The target was a Rab-GAP TBC domain-containing protein from Bilateria.

Target sequence: MQDYRLRELFKPSMAELGLCMYQFECMIQEHLPELFVHFQSQSFHTSMYASSWFLTIFLTTFPLPIATRIFDIFMSEGLEIVFRVGLALLQMNQAELMQLDMEGMLQHFQKVIPHQFDGGPDKLIQAAYQVKYNSKKMKKLEKEYTTIKTKEMEEQVEIKVP

Starting minibinder: SRYRRRMLAILRGLLRWARENGNPELARRARAAFDRARRSRPGDRELQARAFLEVFRYAAQRGDEEALREMFQLMVRAAR

This is the structural model for those sequences.
Amino acid sequence: MQDYRLRELFKPSMAELGLCMYQFECMIQEHLPELFVHFQSQSFHTSMYASSWFLTIFLTTFPLPIATRIFDIFMSEGLEIVFRVGLALLQMNQAELMQLDMEGMLQHFQKVIPHQFDGGPDKLIQAAYQVKYNSKKMKKLEKEYTTIKTKEMEEQVEIKVP
Amino acid sequence: SRYRRRMLAILRGLLRWARENGNPELARRARAAFDRARRSRPGDRELQARAFLEVFRYAAQRGDEEALREMFQLMVRAAR
């Protein structure tokens, strides 16, 4: 089990990380709706498996030969590659994940997925670039997330009467 | 190369931030990682990533939420 304090630090309510979780969850719902429903049925929240992907750009997820290739692309293209790789991983593992409960899915992410690319990063990167990424939709989701968070803060202020 | 230059920018930013926020041990580790990456061959990306990762793991082990948040922001900023 990873450091419990580390998990608390990566809650979806963190500024930029929360936005990434919102956007990635919407990508899952759009591209993999059957898997999305399965995740919901198992109470398998996006932050349980994806927070570290975004926070470390996969440096803690994969062996360094794989992770440094992804990090290099990130340095050139930004966070888009993290969304693409994350979705590609789900696409490649959808059939197996559909057969697992929450704990089985956690174990699959921890024990199976990091070792699927022992032949090098090329197949993963190729799959990532086959993901249809919609930059305009991602910007729209950012605006939606900001609106949601602004309303949540306004509701807390209204409850506290001066 | 661009990779090493950006990694150095991240580590330099972290060093400055750690000093400004009174975290001398994080600053010392960021400085050591910066020096290691600066002296590395430009194409030795695994060494440069490992240097960064060791600083990240130190901050994570200590539960240093502010440092982890700053490291994330520095990475995103450097990726432009």
């Amino acid at each position: 089990m990873q450091d419990y304090r580390l998990r608390e630090l990566f809650k979806p309510s963190m500024a930029e990380l929360g936005l990434c979780m919102y956007q990635f969850e919407c990508m899952i719902q759009e591209h993999l709706p059957e898997l999305f429903v399965h995740f919901q049925s198992q109470s398998f929240h996006t932050s349980m498996y994806a927070s570290s992907w975004f926070l470390t750009i996969f440096l803690t997820t994969f062996p360094l030969p794989i992770a440094t290739r992804i990090f290099d692309i990130f340095m050139s293209e930004g966070l888009e590659i993290v969304f693409r790789v994350g979705l590609a991983l789900l696409q490649m593992n959808q059939a197996e994940l559909m057969q697992l409960d929450m704990e089985g899915m956690l174990q699959h992410f921890q024990k199976v997925i990091p070792h699927q690319f022992d032949g090098g990063p090329d197949k993963l990167i190729q799959a990532a670039y086959q993901v249809k990424y919609n930059s305009k939709k991602m910007k729209k989701l950012e605006k939606e997330y900001t609106t949601i968070k602004t309303k949540e803060m306004e509701e807390q202020v209204e409850i506290k009467v001066p | 190369s661009r990779y090493r230059r950006r990694m150095l920018a991240i580590l330099r930013g972290l060093l400055r931030w750690a000093r400004e926020n009174g975290n001398p041990e994080l600053a010392r580790r960021a400085r050591a990682a910066f020096d290691r990456a600066r002296r590395s061959r430009p194409g030795d990306r695994e060494l440069q990533a490992r240097a960064f990762l060791e600083v990240f793991r130190y901050a994570a082990q200590r539960g240093d939420e502010e440092a982890l948040r700053e490291m994330f922001q520095l990475m995103v900023r450097a990726a432009r």

All structures and outcomes here were computed, so each change in binding is a prediction rather than a measurement.

## Mutant 1: A79V

A79V, in the binder's fourth helix, was expected to help. Alanine had rested against target Phe74 and Met75, and valine kept both while also reaching Gly78, although binder Met75 lost contact with target Phe71. The branched side chain probably filled this nonpolar spot more completely. This mutant became the incumbent.

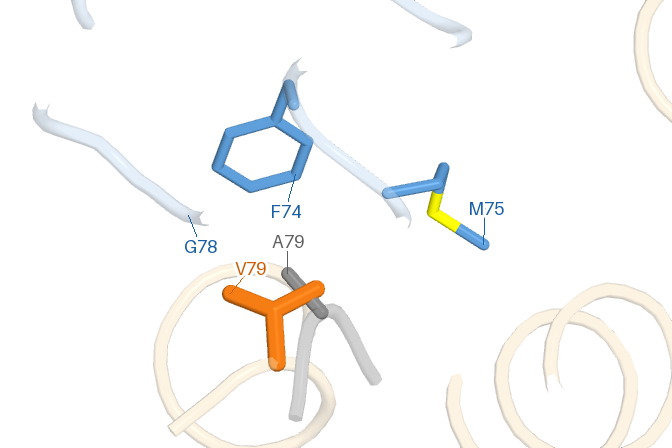
A79V beside target Phe74, Met75 and Gly78, with the old side chain in gray, the new one in orange and target residues in blue. Dashes in these pictures mark polar contacts in a single prediction; the text follows the consensus of the predictions, so the two can differ.

## Mutant 2: R6M, F52V, F72W

Together, R6M, F52V and F72W were expected to hurt badly, and the incumbent stood. In helix 1, methionine replaced Arg6's hydrogen bond to the backbone of target Met75 with simple packing. In helix 3, Val52 still met target Phe71. In helix 4, Phe72 had lain among target Ala15, Glu16, Cys20, Phe54, Leu55 and Leu79, whereas tryptophan lay against Phe10 and Ile57. The larger ring may not have fitted the original site, but its share of the loss could not be separated.

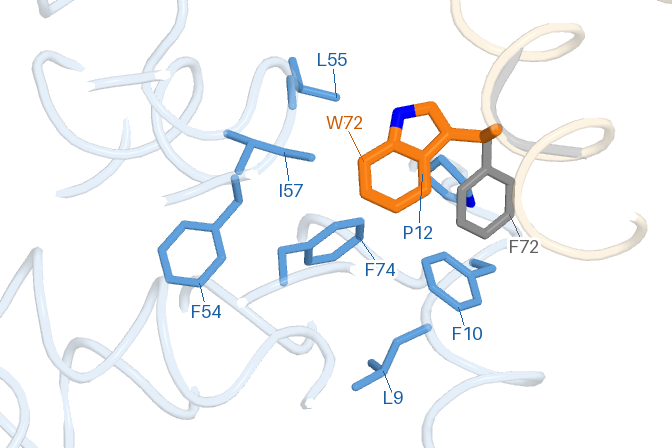
F72W, with the old binder laid onto the new pose, near target Phe10, Phe54, Leu55 and Ile57.

## Mutant 3: R6L, L53H, V79F

The combination of R6L, L53H and V79F was also expected to hurt greatly. The binder could not be placed reliably, leaving only the old contacts to reason from. Leucine could not reproduce Arg6's side-chain hydrogen bond, histidine put a polar ring where Leu53 had met target Leu59 and Leu64, and phenylalanine may have been too bulky beside target Gly78. Any of these could have been responsible.

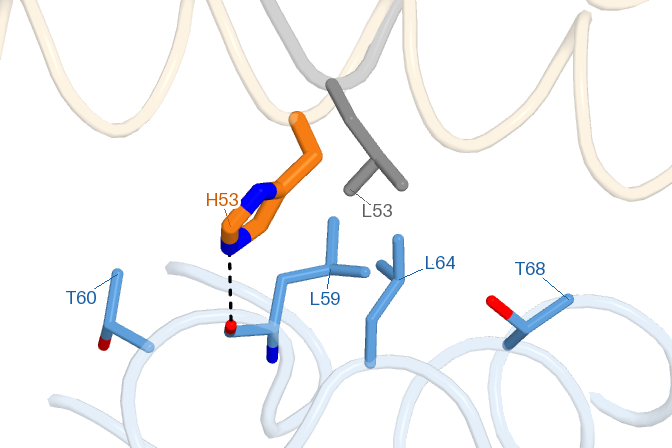
L53H with target Leu59, Thr60, Leu64 and Thr68.

## Mutant 4: M7V, V79A

Pairing M7V with V79A was expected to hurt. Binder Met7 had reached from helix 1 to target Phe71 and Met75, which the shorter valine only grazed. Ala79 kept target Phe74 but gave up Met75 and Gly78, while binder Arg6 gained some packing against target Met75. The result agreed with the earlier preference for valine over alanine at position 79, leaving the separate effect of M7V unknown.

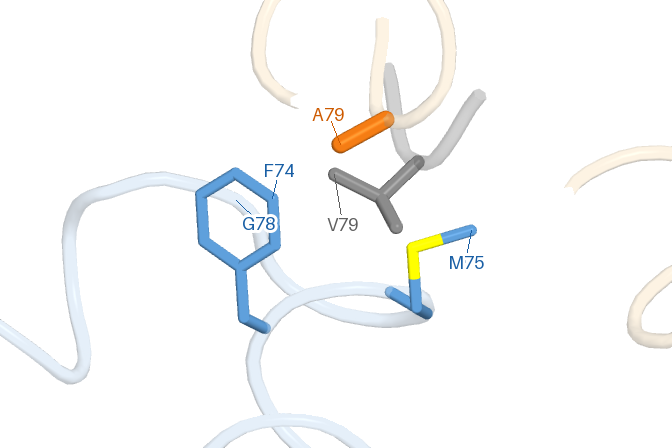
V79A next to target Phe74, Met75 and Gly78.

## Mutant 5: F72I, V79I

F72I and V79I, both in helix 4, were expected to hurt severely. No trustworthy model of the complex emerged. Isoleucine is hydrophobic, but it probably could not cover the surface that Phe72's flat ring had occupied around target Phe54 and Leu55. Whether there was room for an extra carbon at binder position 79 remained open.

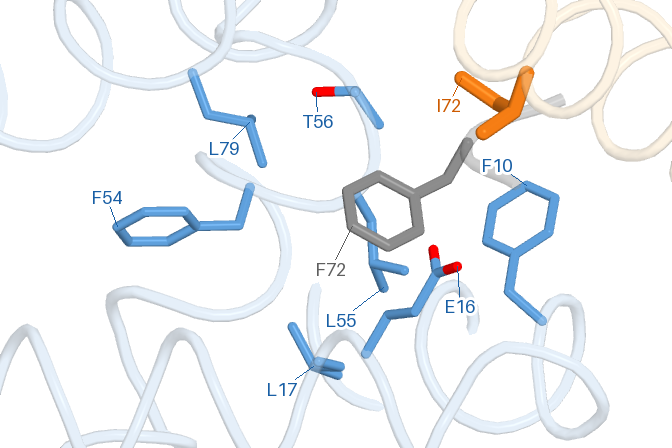
F72I among target Glu16, Leu17, Phe54, Leu55 and Leu79.

## Mutant 6: I10Y

On its own, I10Y was expected to hurt a great deal. Ile10, in the binder's first helix, had leaned on target Met75, whereas tyrosine found no consistent partner. A compact aliphatic group seemed to suit that methionine better than a long aromatic side chain with a polar tip.

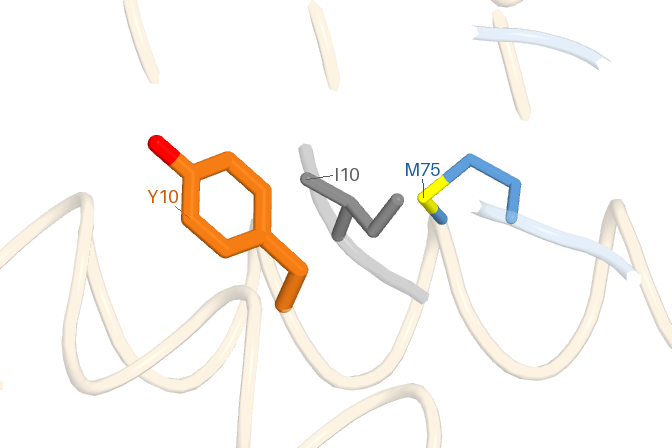
I10Y and target Met75.

## Mutant 7: R50A

The helix 3 substitution R50A was expected to hurt badly. Arg50 had only brushed target Leu64, yet with alanine there the binder's position on the target became uncertain. So light a contact did not explain so large a loss.

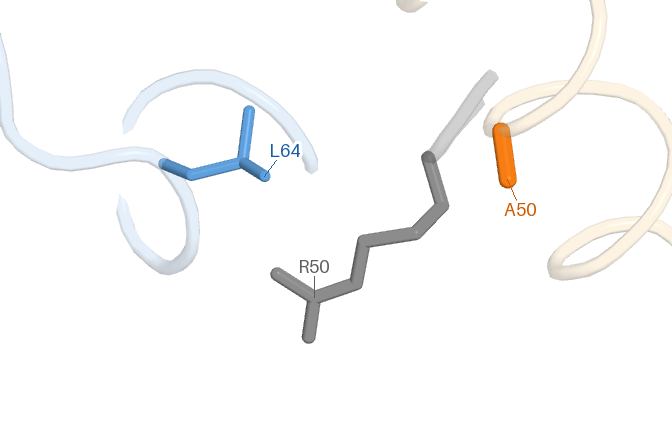
R50A near target Leu64.

## Mutant 8: F52D, L68W, F72L

Introducing F52D, L68W and F72L was expected to hurt heavily. Again there was no dependable binding geometry. Aspartate brought a charge to where Phe52 had met target Phe71, tryptophan added bulk where Leu68 had skimmed target Leu55, and leucine removed the ring at binder position 72. Each was a plausible liability, but none was tested alone.

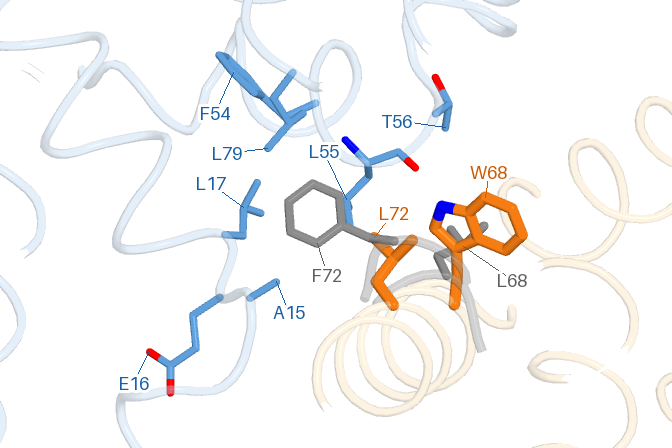
F72L and L68W, with the mutant laid onto the earlier design's pose, near target Glu16, Phe54, Leu55 and Leu79.

## Mutant 9: A30L, R50V, V76L

A30L, R50V and V76L were jointly expected to help. In helix 4, Val76 had touched target Ala15 and Leu79; leucine kept Leu79 and exchanged Ala15 for Glu16 and Phe74. Val50 lay only loosely against target Leu64 and Thr68, and position 30, in helix 2, had no persistent target contact before or after. The longer reach of Leu76 was the most visible explanation, though it could not be given sole credit. All three substitutions passed into the new incumbent.

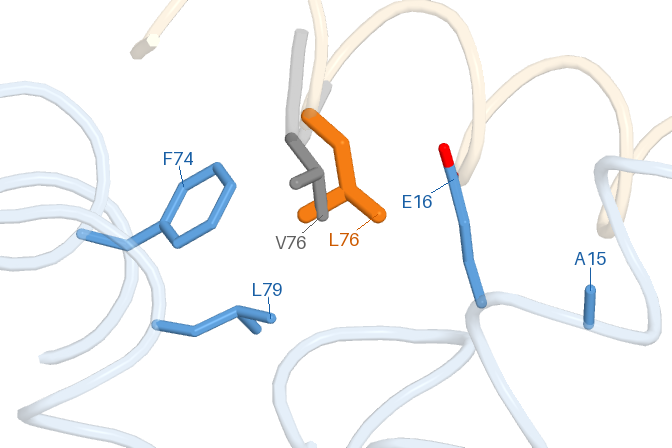
V76L with target Ala15, Glu16, Phe74 and Leu79.

## Mutant 10: V50R, L53I

Combining V50R with L53I was expected to help further, and this mutant took over as incumbent. The restored Arg50 now settled against target Leu64. Ile53 retained target Leu59, Leu64 and Thr68 but no longer reached Phe71. Nearby, binder Phe56 gained target Thr60, while binder Arg57 stopped packing against target Leu59. Helix 3 may have seated better on this largely nonpolar patch, through either substitution or both.

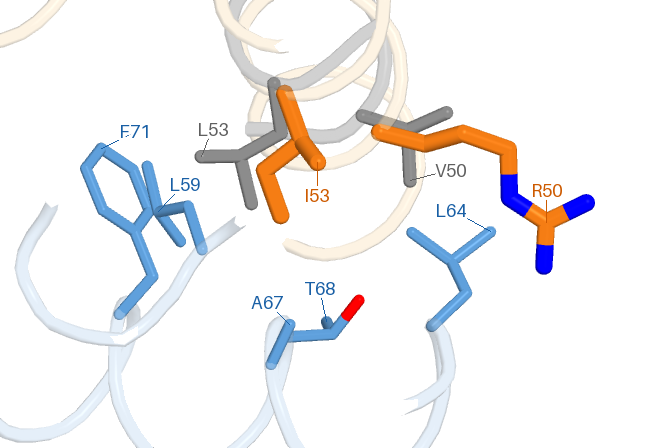
L53I and V50R facing target Leu59, Leu64, Thr68 and Phe71.

## Mutant 11: R45Y, A49L

R45Y with A49L, both in helix 3, was expected to hurt substantially. Tyrosine gave up Arg45's salt bridge to target Asp72 and made no lasting contact in return. Leu49 added target Leu59 and Thr68 to alanine's contact with Phe71. Elsewhere, binder Met75 regained target Phe71 and binder Phe56 lost target Thr60. The missing charge pair was a likely cause, although crowding by leucine could also have contributed.

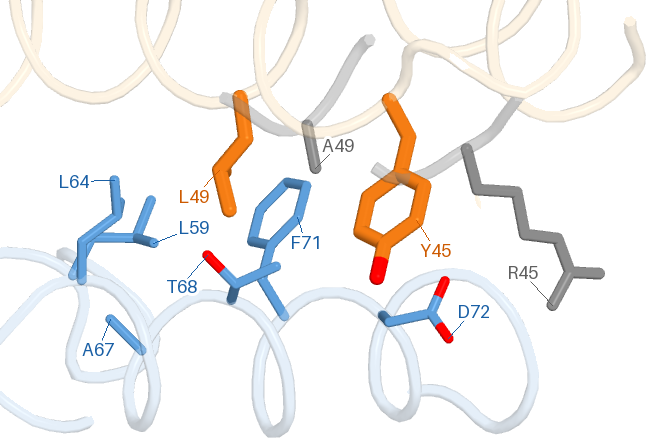
A49L and R45Y with target Leu59, Thr68, Phe71 and Asp72.

## Mutant 12: E46N, L68D, L76F

Taken together, E46N, L68D and L76F were expected to hurt greatly. Binder positions 46 and 68 remained in marginal contact with target Thr68 and Leu55, respectively. Phe76 kept target Glu16 and Leu79 but lost Phe74, and binder Val79 came away from target Met75. Binder Tyr3 and Arg6 gained packing against target Asp72 and Met75, respectively. The ring may have disturbed the fit of helix 4, or aspartate may have been unfavorable in a helix and beside a leucine.

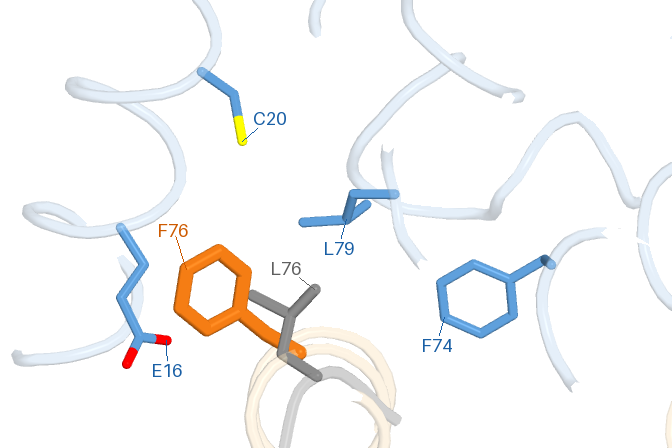
L76F beside target Glu16, Cys20, Phe74 and Leu79.

## Mutant 13: I10T, F72M

The pair I10T and F72M was expected to hurt severely. Threonine lost Ile10's hold on target Met75. In the incumbent, Phe72 lay against target Met14, Glu16, Leu17, Phe54 and Leu55, whereas methionine found only Leu55 and Ile57. Binder Arg69, Met75 and Leu76 also shed contacts, suggesting a loosening along helix 4. Gains elsewhere, including a hydrogen bond from binder Arg45 to target Ser76, apparently did not compensate.

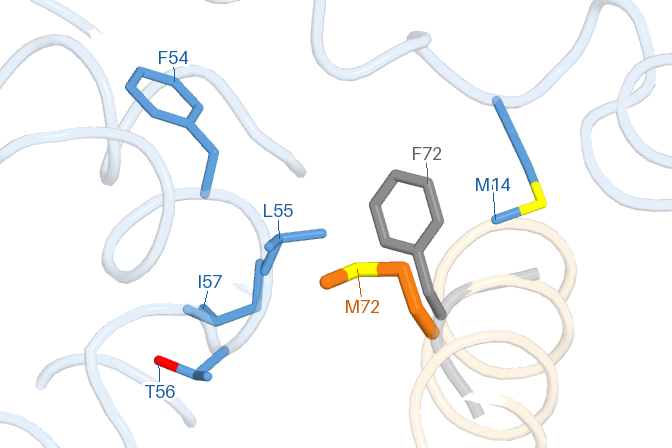
F72M, with the old binder laid onto the new pose, near target Met14, Phe54, Leu55 and Ile57.

## Mutant 14: F52W

F52W alone was expected to hurt badly. Tryptophan met target Phe71 just as phenylalanine had, binder Tyr3 and Arg45 gained packing against target Asp72, and binder Arg80 formed a salt bridge with target Glu16. These contacts did not account for the loss, though the bigger ring might have strained the packing around helix 3.

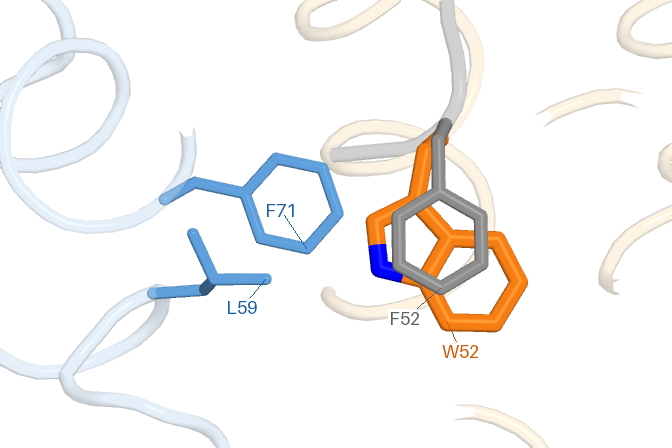
F52W with target Leu59 and Phe71.

## Mutant 15: F72Y

Adding a hydroxyl through F72Y was expected to hurt. Tyrosine kept target Met14 and Leu55 but lost Glu16, Leu17 and Phe54, even as binder Tyr3, Arg45 and Met75 picked up contacts elsewhere. Aromatic character alone therefore seemed insufficient, and the site appeared to prefer phenylalanine's particular size and nonpolar edge.

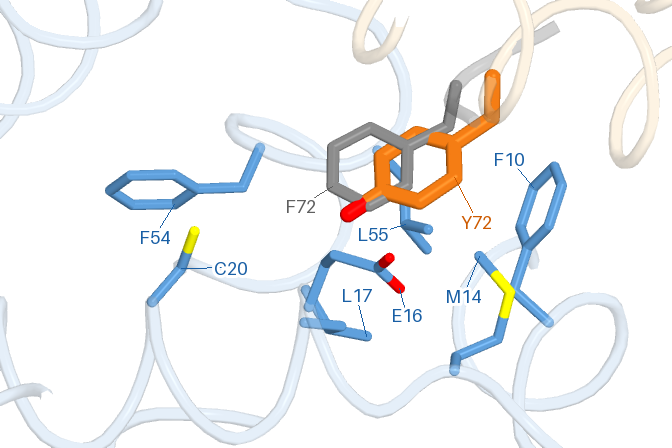
F72Y among target Met14, Glu16, Leu17, Phe54 and Leu55.

## Mutant 16: R6F

R6F was expected to hurt a great deal. Phenylalanine traded arginine's hydrogen bond to the backbone of target Met75 for packing against Phe71, Phe74 and Met75, and the binder shifted. Its Tyr3, Glu46 and Arg69 found new contacts, but its Met7 and Ile10 left target Met75, and its Ala49 left target Phe71. The hydrogen bond may have helped hold the interface in register.

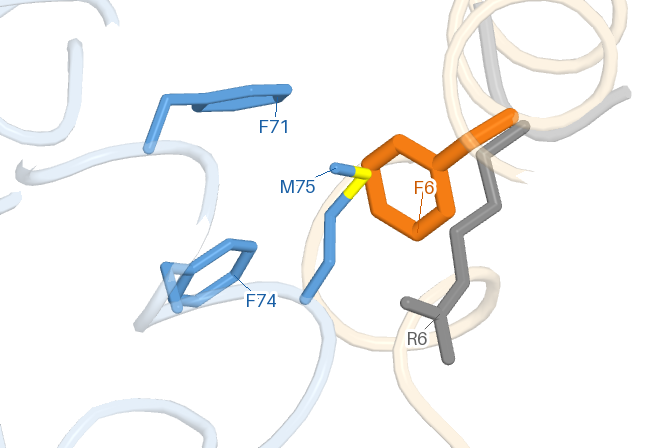
R6F, with the old binder laid onto the new pose, beside target Phe71, Phe74 and Met75.

## The resulting design

Mutant 10 was the best overall, differing from the start by A30L, L53I, V76L and A79V. Together these were expected to help greatly, and the interface was modelled with confidence.

Final sequence: SRYRRRMLAILRGLLRWARENGNPELARRLRAAFDRARRSRPGDRELQARAFIEVFRYAAQRGDEEALREMFQLMLRAVR

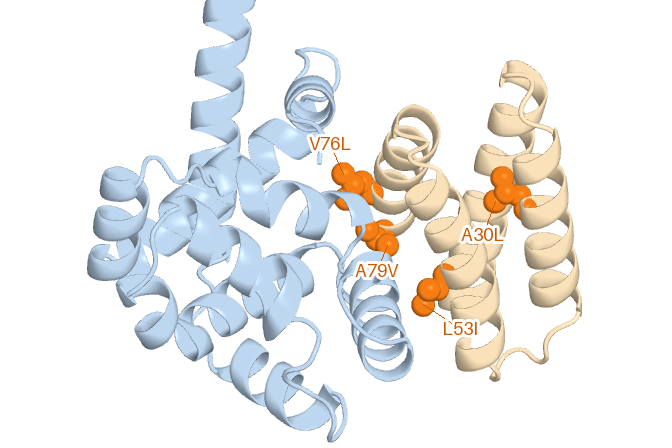
The whole final complex, with the target in pale blue, the binder in pale orange and side chains that differ from the start as orange spheres.

## What the predictions favored

The predictions favored a closely fitted hydrophobic face spread over helices 1, 3 and 4. On helix 4, that meant Phe72 against target Met14, Phe54 and Leu55, Leu76 against target Phe74 and Leu79, and a small branched Val79 beside target Gly78. Every mutant replacing Phe72 fared worse, although only tyrosine was tested alone. On helix 3, the favored design placed Phe52 against target Phe71, with Ile53 and Phe56 around target Leu59. On helix 1, the nonpolar Met7 and Ile10 covered target Met75.

Binder arginines supplied the polar anchors. Arg6 hydrogen-bonded to the target backbone at Met75, and Arg57 did so at Leu59 and Phe62, while Arg45 and Arg69 paired with target Asp72 and Glu8, respectively.

The predictions argued against trading Arg6 or Ile10 for an aromatic ring, enlarging Phe52, or cutting position 50 back to alanine. Putting polar or charged groups in place of the binder's hydrophobic residues also looked unfavorable, though that evidence came from combined substitutions. Modest aliphatic adjustments featured in every predicted gain, whereas every mutant that introduced a new aromatic side chain was expected to hurt.